The target is heat shock protein 15 from Cardiobacterium.

Target sequence: MNDAVGVRLDQWLWAARFYKSRALAKAAIENGQVLVGGQRAKAARTIKSGDLLHIDKHGEQVYDVTVIRCENKRVSAPIAQTFYAETADSIARRAELHAQQQAARDMVHYPNRRPDKRDRRQIRAFRHGE

Starting antibody Fv, numbered sequentially along each chain: VH: QVQLQESGPGLVKPSETLSLTCTVSGFTDKYIRIHWVRQAPGKGLEWLGVISTGGVTHYNTPFTSRLTISVDTSKNQFSLKLSSVTAADTAVYYCARLFFPDRPHWGQGTLVTVSS VL: EIVLTQSPDFQSVTPKEKVTITCRASQSVGIFLHWYQQKPDQSPKLLIKHAIILESGIPSRFSGSGSGTDFTLTINSLEAEDAATYYCQQDSSPTVTFGQGTKLEIK

A model of the two together, with the target as the first chain:
């Protein structure tokens, strides 16, 4: 019903604040970072309520969301979050990827802290025992 | 083509450990979550737990003392062990990817009978 | 722990009738409520995802409604092949719950 006007995938991704610009959203779609129903799509694809989007923004920012509102105007983050519903599996995946990256940063940060490179290597080895 | 296949002994004696393996193929993602669901004959679906490829688990509360779910990512194999079984544990056991970008995928199920 | 309670447990229905099955959650699950159909000796088959969205390949006589705690699955004009057991399922958190099931039989 709300999709009678035809909201483009690149426009929706920008409106929902997954990308800072429509051009970035279009590039991500063309690079295969965005899937609709598990399939690659064109940036101009008309999105509708119920479409399942896979959005891979790299690192810990991998989302699976269901489109709720087909909006073409960018709004504040709290309102934009009403445009979609993130699946429980997606939330869990992001939390696990975030924890994995944080542990990797802690390992690298400890060995490399301080003014002397020699001291950084010694502290890393001591602290993590790895 | 995504496929999930359960395997393991069809008969387990009371008080012993039920052990099943789910082999997953056709997935290219580095991260997946595999759920275990069972169904006693003539009864409803009962969720047992879930594990991610990173080894993170969540168990249904009644099973926390008896259930272990594990993963071997090098073989794409997900395992279930349920200890101290009784006749009440007789069921068809499914592994499943319950929600994913295109649709859920269920194994065909394997019947495990707990009997003397 | 989120409990899903379906109603009715069992219904014997005449072909072409409208069938309504309800699912009530003990606390809000938002739109993270899904409907499955299961026929004897088969794995469950997804019908409706996120309360209202018809899964690809499912006949349009199936529809879902609701949000929060109260959900409905509707079969607009029952067909003989719709004889099955129906389950609601929630995944609003890392843990999953199924309703107890509703068995539909054809008169």
């Amino acid at each position: 019903m709300n999709d009678a006007v035809g909201v483009r995938l690149d426009q929706w991704l920008w409106a929902a604040r997954f990308y800072k610009s429509r051009a970035l959203a279009k590039a991500a779609i063309e690079n295969g970072q965005v899937l609709v129903g598990g399939q690659r799509a064109k940036a101009a694809r008309t999105i509708k309520s119920g479409d399942l989007l896979h959005i891979d923004k790299h690192g810990e920012q991998v989302y699976d969301v269901t489109v709720i509102r087909c909006e073409n105007k960018r709004v504040s983050a709290p309102i934009a979050q009403t445009f979609y519903a993130e699946t429980a599996d997606s939330i869990a995946r992001r939390a696990e990827l975030h924890a994995q990256q944080q542990a990797a940063r802690d390992m690298v940060h400890y060995p490399n802290r301080r003014p002397d490179k020699r001291d950084r290597r010694q502290i890393r080895a001591f602290r993590h025992g790895e | 083509q995504v496929q999930l296949q359960e395997s393991g002994p069809g008969l387990v004696k009371p008080s012993e450990t039920l052990s099943l393996t789910c082999t997953v193929s056709g997935f290219t993602d580095k991260y997946i979550r595999i759920h275990w669901v069972r169904q006693a004959p003539g009864k409803g679906l009962e969720w047992l737990g879930v594990i991610s490829t990173g080894g993170v688990t969540h168990y249904n509360t009644p099973f926390t003392s008896r259930l272990t779910i594990s993963v071997d990512t090098s073989k794409n194999q997900f395992s279930l062990k349920l200890s101290s079984v009784t006749a009440a544990d007789t069921a068809v056991y499914y592994c499943a990817r319950l929600f994913f970008p295109d649709r859920p995928h269920w194994g065909q199920g394997t019947l495990v009978t707990v009997s003397s | 722990e989120i409990v899903l309670t379906q109603s009715p447990d069992f219904q014997s229905v005449t072909p072409k009738e409208k069938v309504t099955i309800t699912c009530r959650a003990s606390q809000s699950v938002g739109i993270f409520l899904h409907w499955y159909q299961q026929k004897p000796d088969q794995s469950p088959k997804l019908l409706i995802k996120h309360a209202i969205i018809l899964e690809s390949g499912i006949p349009s006589r199936f529809s879902g409604s609701g949000s929060g705690t109260d959900f409905t699955l509707t079969i607009n004009s029952l067909e003989a092949e719709d004889a099955a057991t129906y389950y609601c399922q929630q995944d609003s958190s890392p843990t999953v719950t199924f309703g107890q099931g509703t068995k539909l039989e054809i008169k």

Every structure and effect described here is predicted, and none comes from a measurement.

## Heavy-chain R33Q

Is the antibody predicted to bind the target better with heavy-chain R33Q?

Result: No, far worse. In the parent, heavy-chain R33 lies against D89 and A92 on a target helix and forms a salt bridge with D89. Glutamine has no charge to offer that aspartate, which probably explains the loss, although the mutant cannot be placed reliably on the target. The arginine stays.

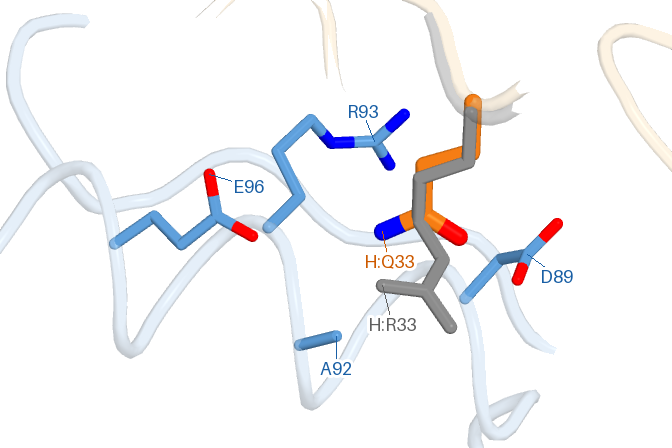
Heavy-chain R33Q laid onto the parent's pose, with the old side chain gray, the new one orange, and target D89, A92, R93 and E96 blue. Only one of the repeated predictions is pictured each time, with dashes for its possible hydrogen bonds; only those that persist from model to model count as bonds in the text.

## Heavy-chain F100G

Before heavy-chain F100G goes on the order sheet, is it expected to hurt binding?

Result: No, it is predicted to help. The phenylalanine only grazes target L52, while the glycine brushes target L52, T87 and D89. Nearby, heavy-chain R97 gains a salt bridge with target D89. Removing a bulky, little-used ring may let the CDR-H3 loop settle toward that aspartate. This mutant becomes the parent.

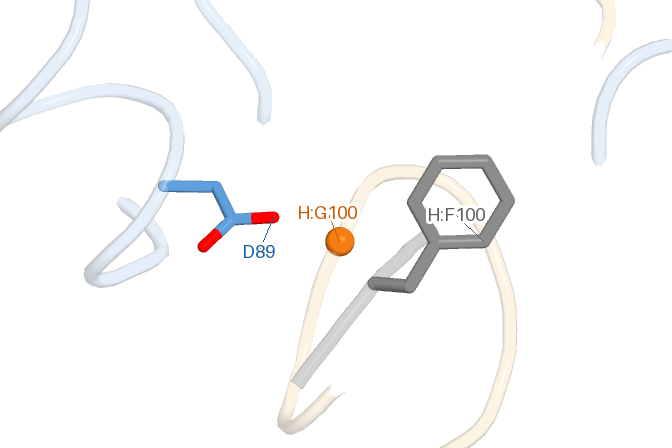
Heavy-chain F100G near target D89, with the parent laid onto the new pose.

## Heavy-chain F99Y

Does heavy-chain F99Y do anything to predicted binding?

Result: Not really, it is neutral. The phenylalanine makes only glancing contact with target T87 and A88. Tyrosine rests against target L52 and T87 and hydrogen-bonds to target T66, yet these added contacts bring no clear benefit. The parent is kept.

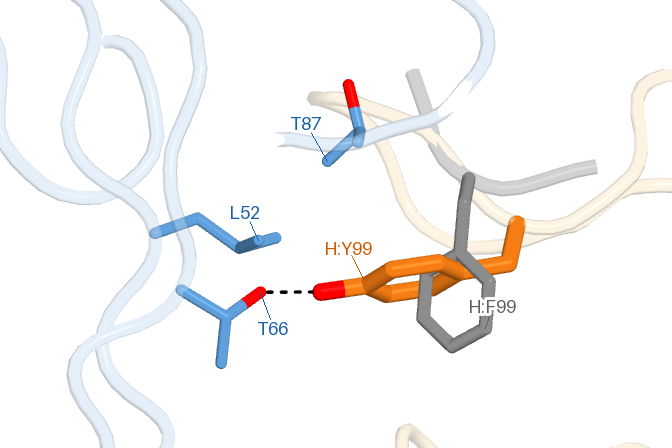
Heavy-chain F99Y with target L52, T66 and T87.

## Heavy-chain K30H

Does heavy-chain K30H leave the target more firmly bound in the model?

Result: No, about as firmly as before. Neither lysine nor histidine keeps a contact with the target from this CDR-H1 position. Elsewhere, heavy-chain Y31 gains contact with target D89, while light-chain D91 loses contact with target A88. The edit is not carried forward.

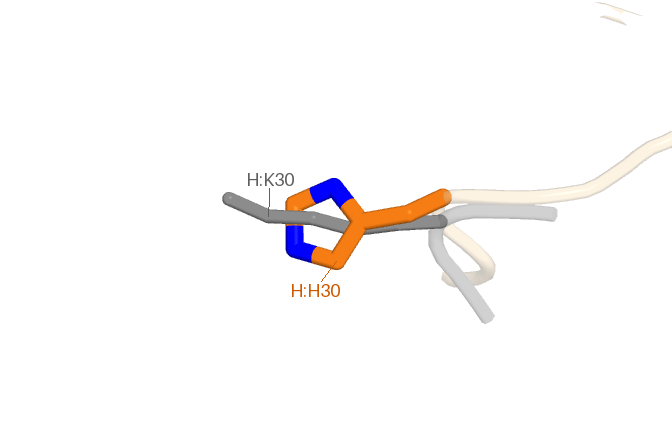
Heavy-chain K30H, with no target residue close enough to draw.

## Heavy-chain T53S

Should we expect better binding with heavy-chain T53S?

Result: No, about the same. Serine keeps threonine's hydroxyl and drops its methyl group. Neither residue engages the target consistently from this spot in CDR-H2, so there seems little to gain or lose. The parent stands.

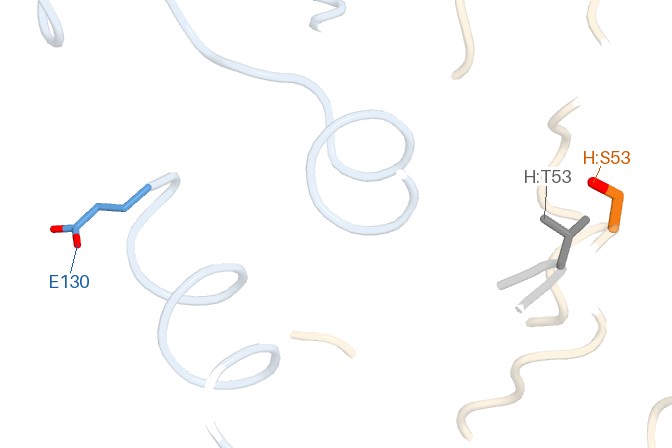
Heavy-chain T53S with target E130.

## Heavy-chain T53K

Would heavy-chain T53K hurt binding?

Result: Yes, predicted binding suffers. Like threonine, lysine has no lasting contact with the target, but the antibody now sits differently. Heavy-chain Y31 loses its packing against target A92 and E96 and its hydrogen bond to E96, while heavy-chain P101 gains a backbone-to-backbone hydrogen bond with target G38. Since serine is tolerated, lysine's length or charge may be what disturbs the fit. Threonine stays.

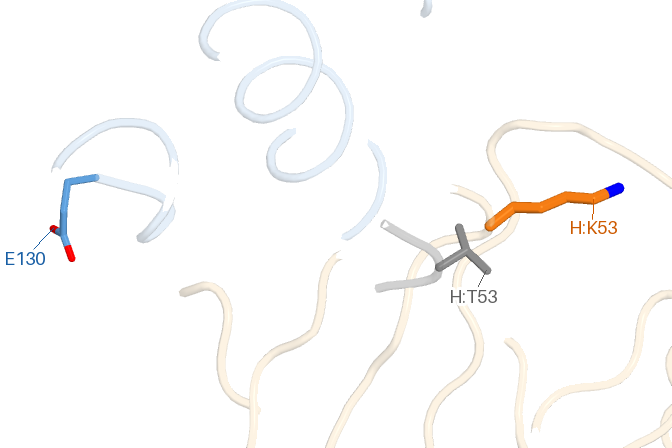
Heavy-chain T53K with target E130.

## Light-chain F32R

Does light-chain F32R affect binding at all?

Result: Yes, it is predicted to strengthen it. The phenylalanine in CDR-L1 scarcely reaches target E86, whereas arginine hydrogen-bonds to the backbone of that strand residue. A long, flexible hydrogen-bond donor plausibly suits this site better than a nonpolar ring. This mutant becomes the parent, retaining heavy-chain F100G.

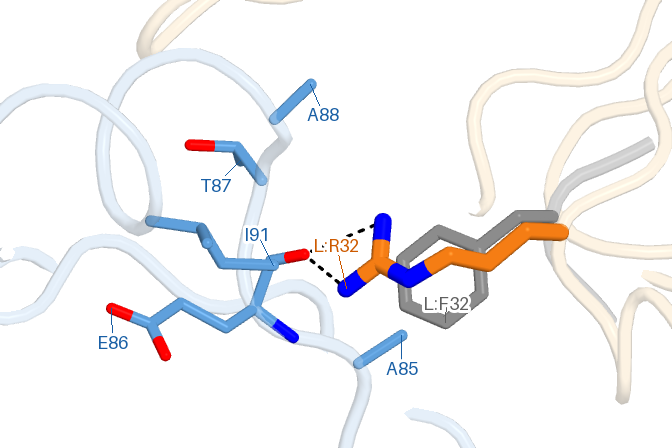
Light-chain F32R with target A85, E86, T87, A88 and I91.

## Heavy-chain V56Y

Is the heavy-chain V56Y mutant predicted to hold the target more firmly than the parent does?

Result: No, about as firmly. Valine rests against target E96, and tyrosine keeps that contact while reaching target Q100, F126 and R127. Meanwhile, light-chain K49 loses its hydrogen bond to the backbone of target G50, which may offset the wider contact. Valine is retained.

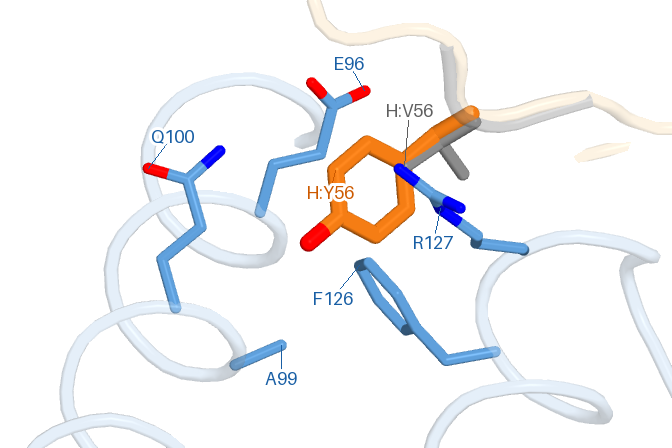
Heavy-chain V56Y with target E96, A99, Q100, F126 and R127, the parent laid onto the new pose.

## Heavy-chain F99G

Does the modelled antibody bind better with heavy-chain F99G?

Result: Yes, better. In this parent, the phenylalanine only skims target T87 and D89. Glycine instead makes a backbone-to-backbone hydrogen bond with D89. Exchanging one ring for another was neutral, so the benefit may come from removing the ring and letting the main chain approach.

The gain comes despite three lost hydrogen bonds: heavy-chain Y31 to the backbone of target R93, light-chain K49 to the backbone of target G50, and light-chain H50 to target T66. This mutant becomes the parent.

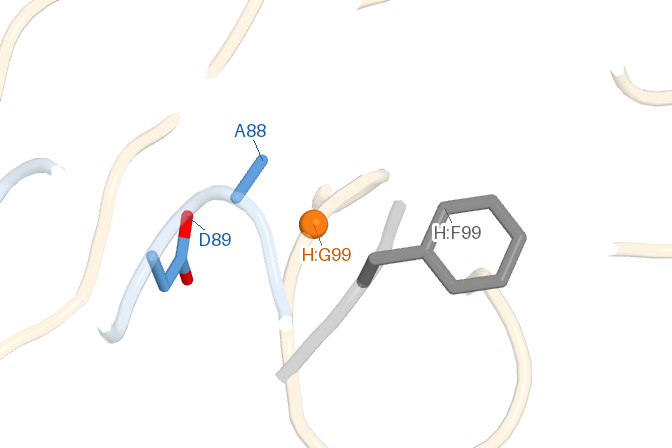
Heavy-chain F99G with target A88 and D89.

## Heavy-chain I32L

If you order heavy-chain I32L, should you expect binding to suffer?

Result: No, the prediction is essentially neutral. Isoleucine and leucine are hydrophobic isomers, and each makes only marginal contact with target D89. The parent is unchanged.

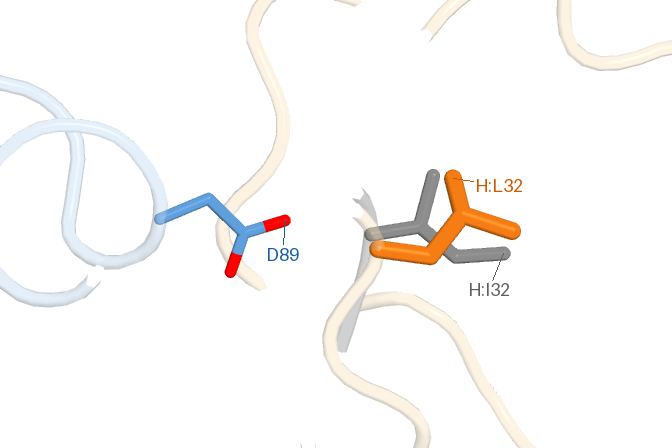
Heavy-chain I32L with target D89.

## Heavy-chain D29E

Does heavy-chain D29E make any difference to computed binding?

Result: Not really. Glutamate carries the same negative charge on a slightly longer side chain, and neither residue finds a steady partner on the target. Aspartate stays.

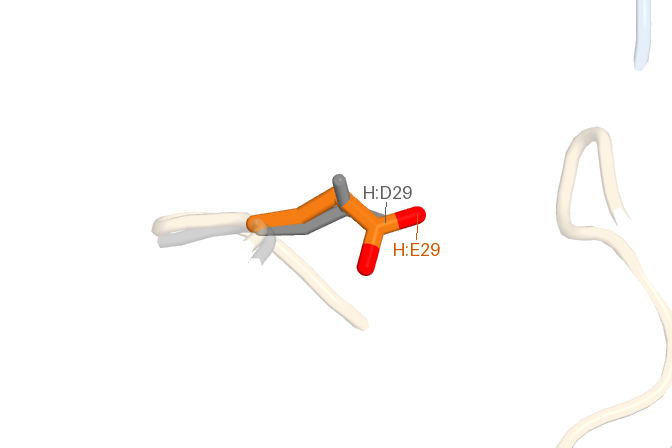
Heavy-chain D29E, with no target residue near enough to show.

## Heavy-chain Y31F

Might heavy-chain Y31F give a firmer predicted hold on the target?

Result: No, the hold is much the same. Both rings lie against target D89, A92, R93 and E96, but phenylalanine lacks the hydroxyl and loses the hydrogen bond to E96. This suggests that the ring's packing along the helix matters more than that bond. The parent keeps its tyrosine.

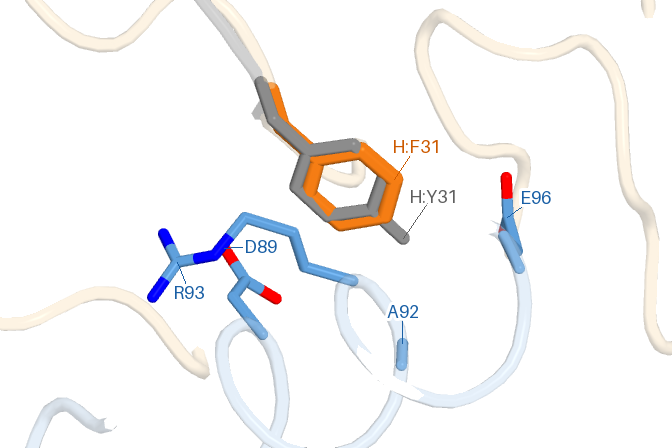
Heavy-chain Y31F with target D89, A92, R93 and E96.

## Heavy-chain P101I

Is binding predicted to improve with heavy-chain P101I?

Result: No, it stays about the same. Proline and isoleucine both sit against target L52 and D64, so either nonpolar side chain appears to serve. The backbone of heavy-chain G99 gains a hydrogen bond to target T87, without a clear payoff. The edit is set aside.

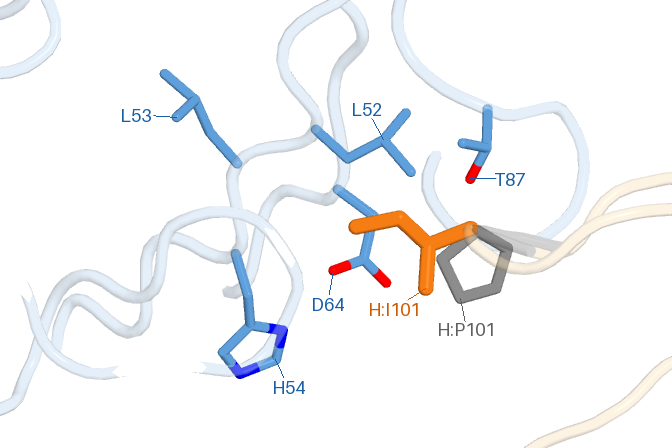
Heavy-chain P101I with target L52, L53, H54, D64 and T87.

## Heavy-chain V56L

Does heavy-chain V56L come at a cost in predicted binding?

Result: No, it is essentially neutral. Leucine leans on target E96 just as valine does. Together with the tyrosine mutant, this suggests that the position accepts larger side chains without rewarding them. The parent is kept.

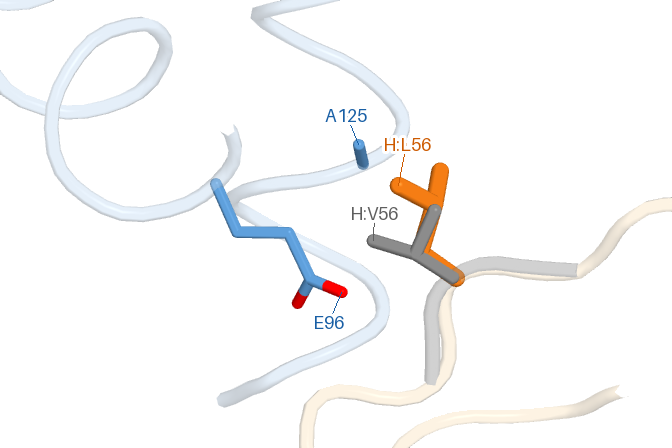
Heavy-chain V56L with target E96 and A125, the parent laid onto the new pose.

## What this target wants from a binder

The best design of the series carries heavy-chain F99G and F100G with light-chain F32R. It ranks far above the starting antibody, and its interface is predicted with confidence.

Its sequence: VH: QVQLQESGPGLVKPSETLSLTCTVSGFTDKYIRIHWVRQAPGKGLEWLGVISTGGVTHYNTPFTSRLTISVDTSKNQFSLKLSSVTAADTAVYYCARLGGPDRPHWGQGTLVTVSS VL: EIVLTQSPDFQSVTPKEKVTITCRASQSVGIRLHWYQQKPDQSPKLLIKHAIILESGIPSRFSGSGSGTDFTLTINSLEAEDAATYYCQQDSSPTVTFGQGTKLEIK

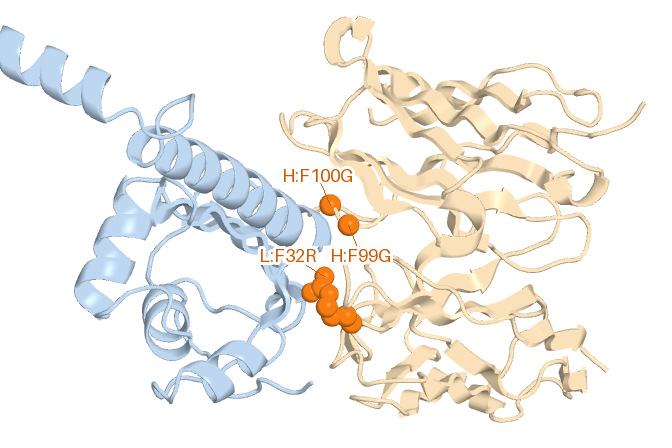
The whole final complex, with the target pale blue, the antibody pale orange, and side chains that differ from the start as orange spheres.

The predictions favor a binder organized around target D89. Heavy-chain R33 and R97 both form salt bridges with it, and heavy-chain G99 bonds to its backbone. Along the same helix, an aromatic ring at heavy-chain 31, either tyrosine or phenylalanine, covers target D89, A92, R93 and E96. Heavy-chain S52 hydrogen-bonds to target E96, and valine, leucine or tyrosine at heavy-chain 56 can pack against it.

On the target's strands, the predictions favor arginine over phenylalanine at light-chain 32, where it reaches the backbone of target E86. Proline or isoleucine at heavy-chain 101 covers target L52 and D64. Light-chain I31, H50 and I53 gather around target I68, although no mutant tests them.

The predictions argue against swapping the charged heavy-chain R33 for neutral glutamine, placing lysine at heavy-chain 53, or keeping bulky rings at heavy-chain 99 and 100, where glycine does better. Extra contacts alone are no assurance of stronger predicted binding.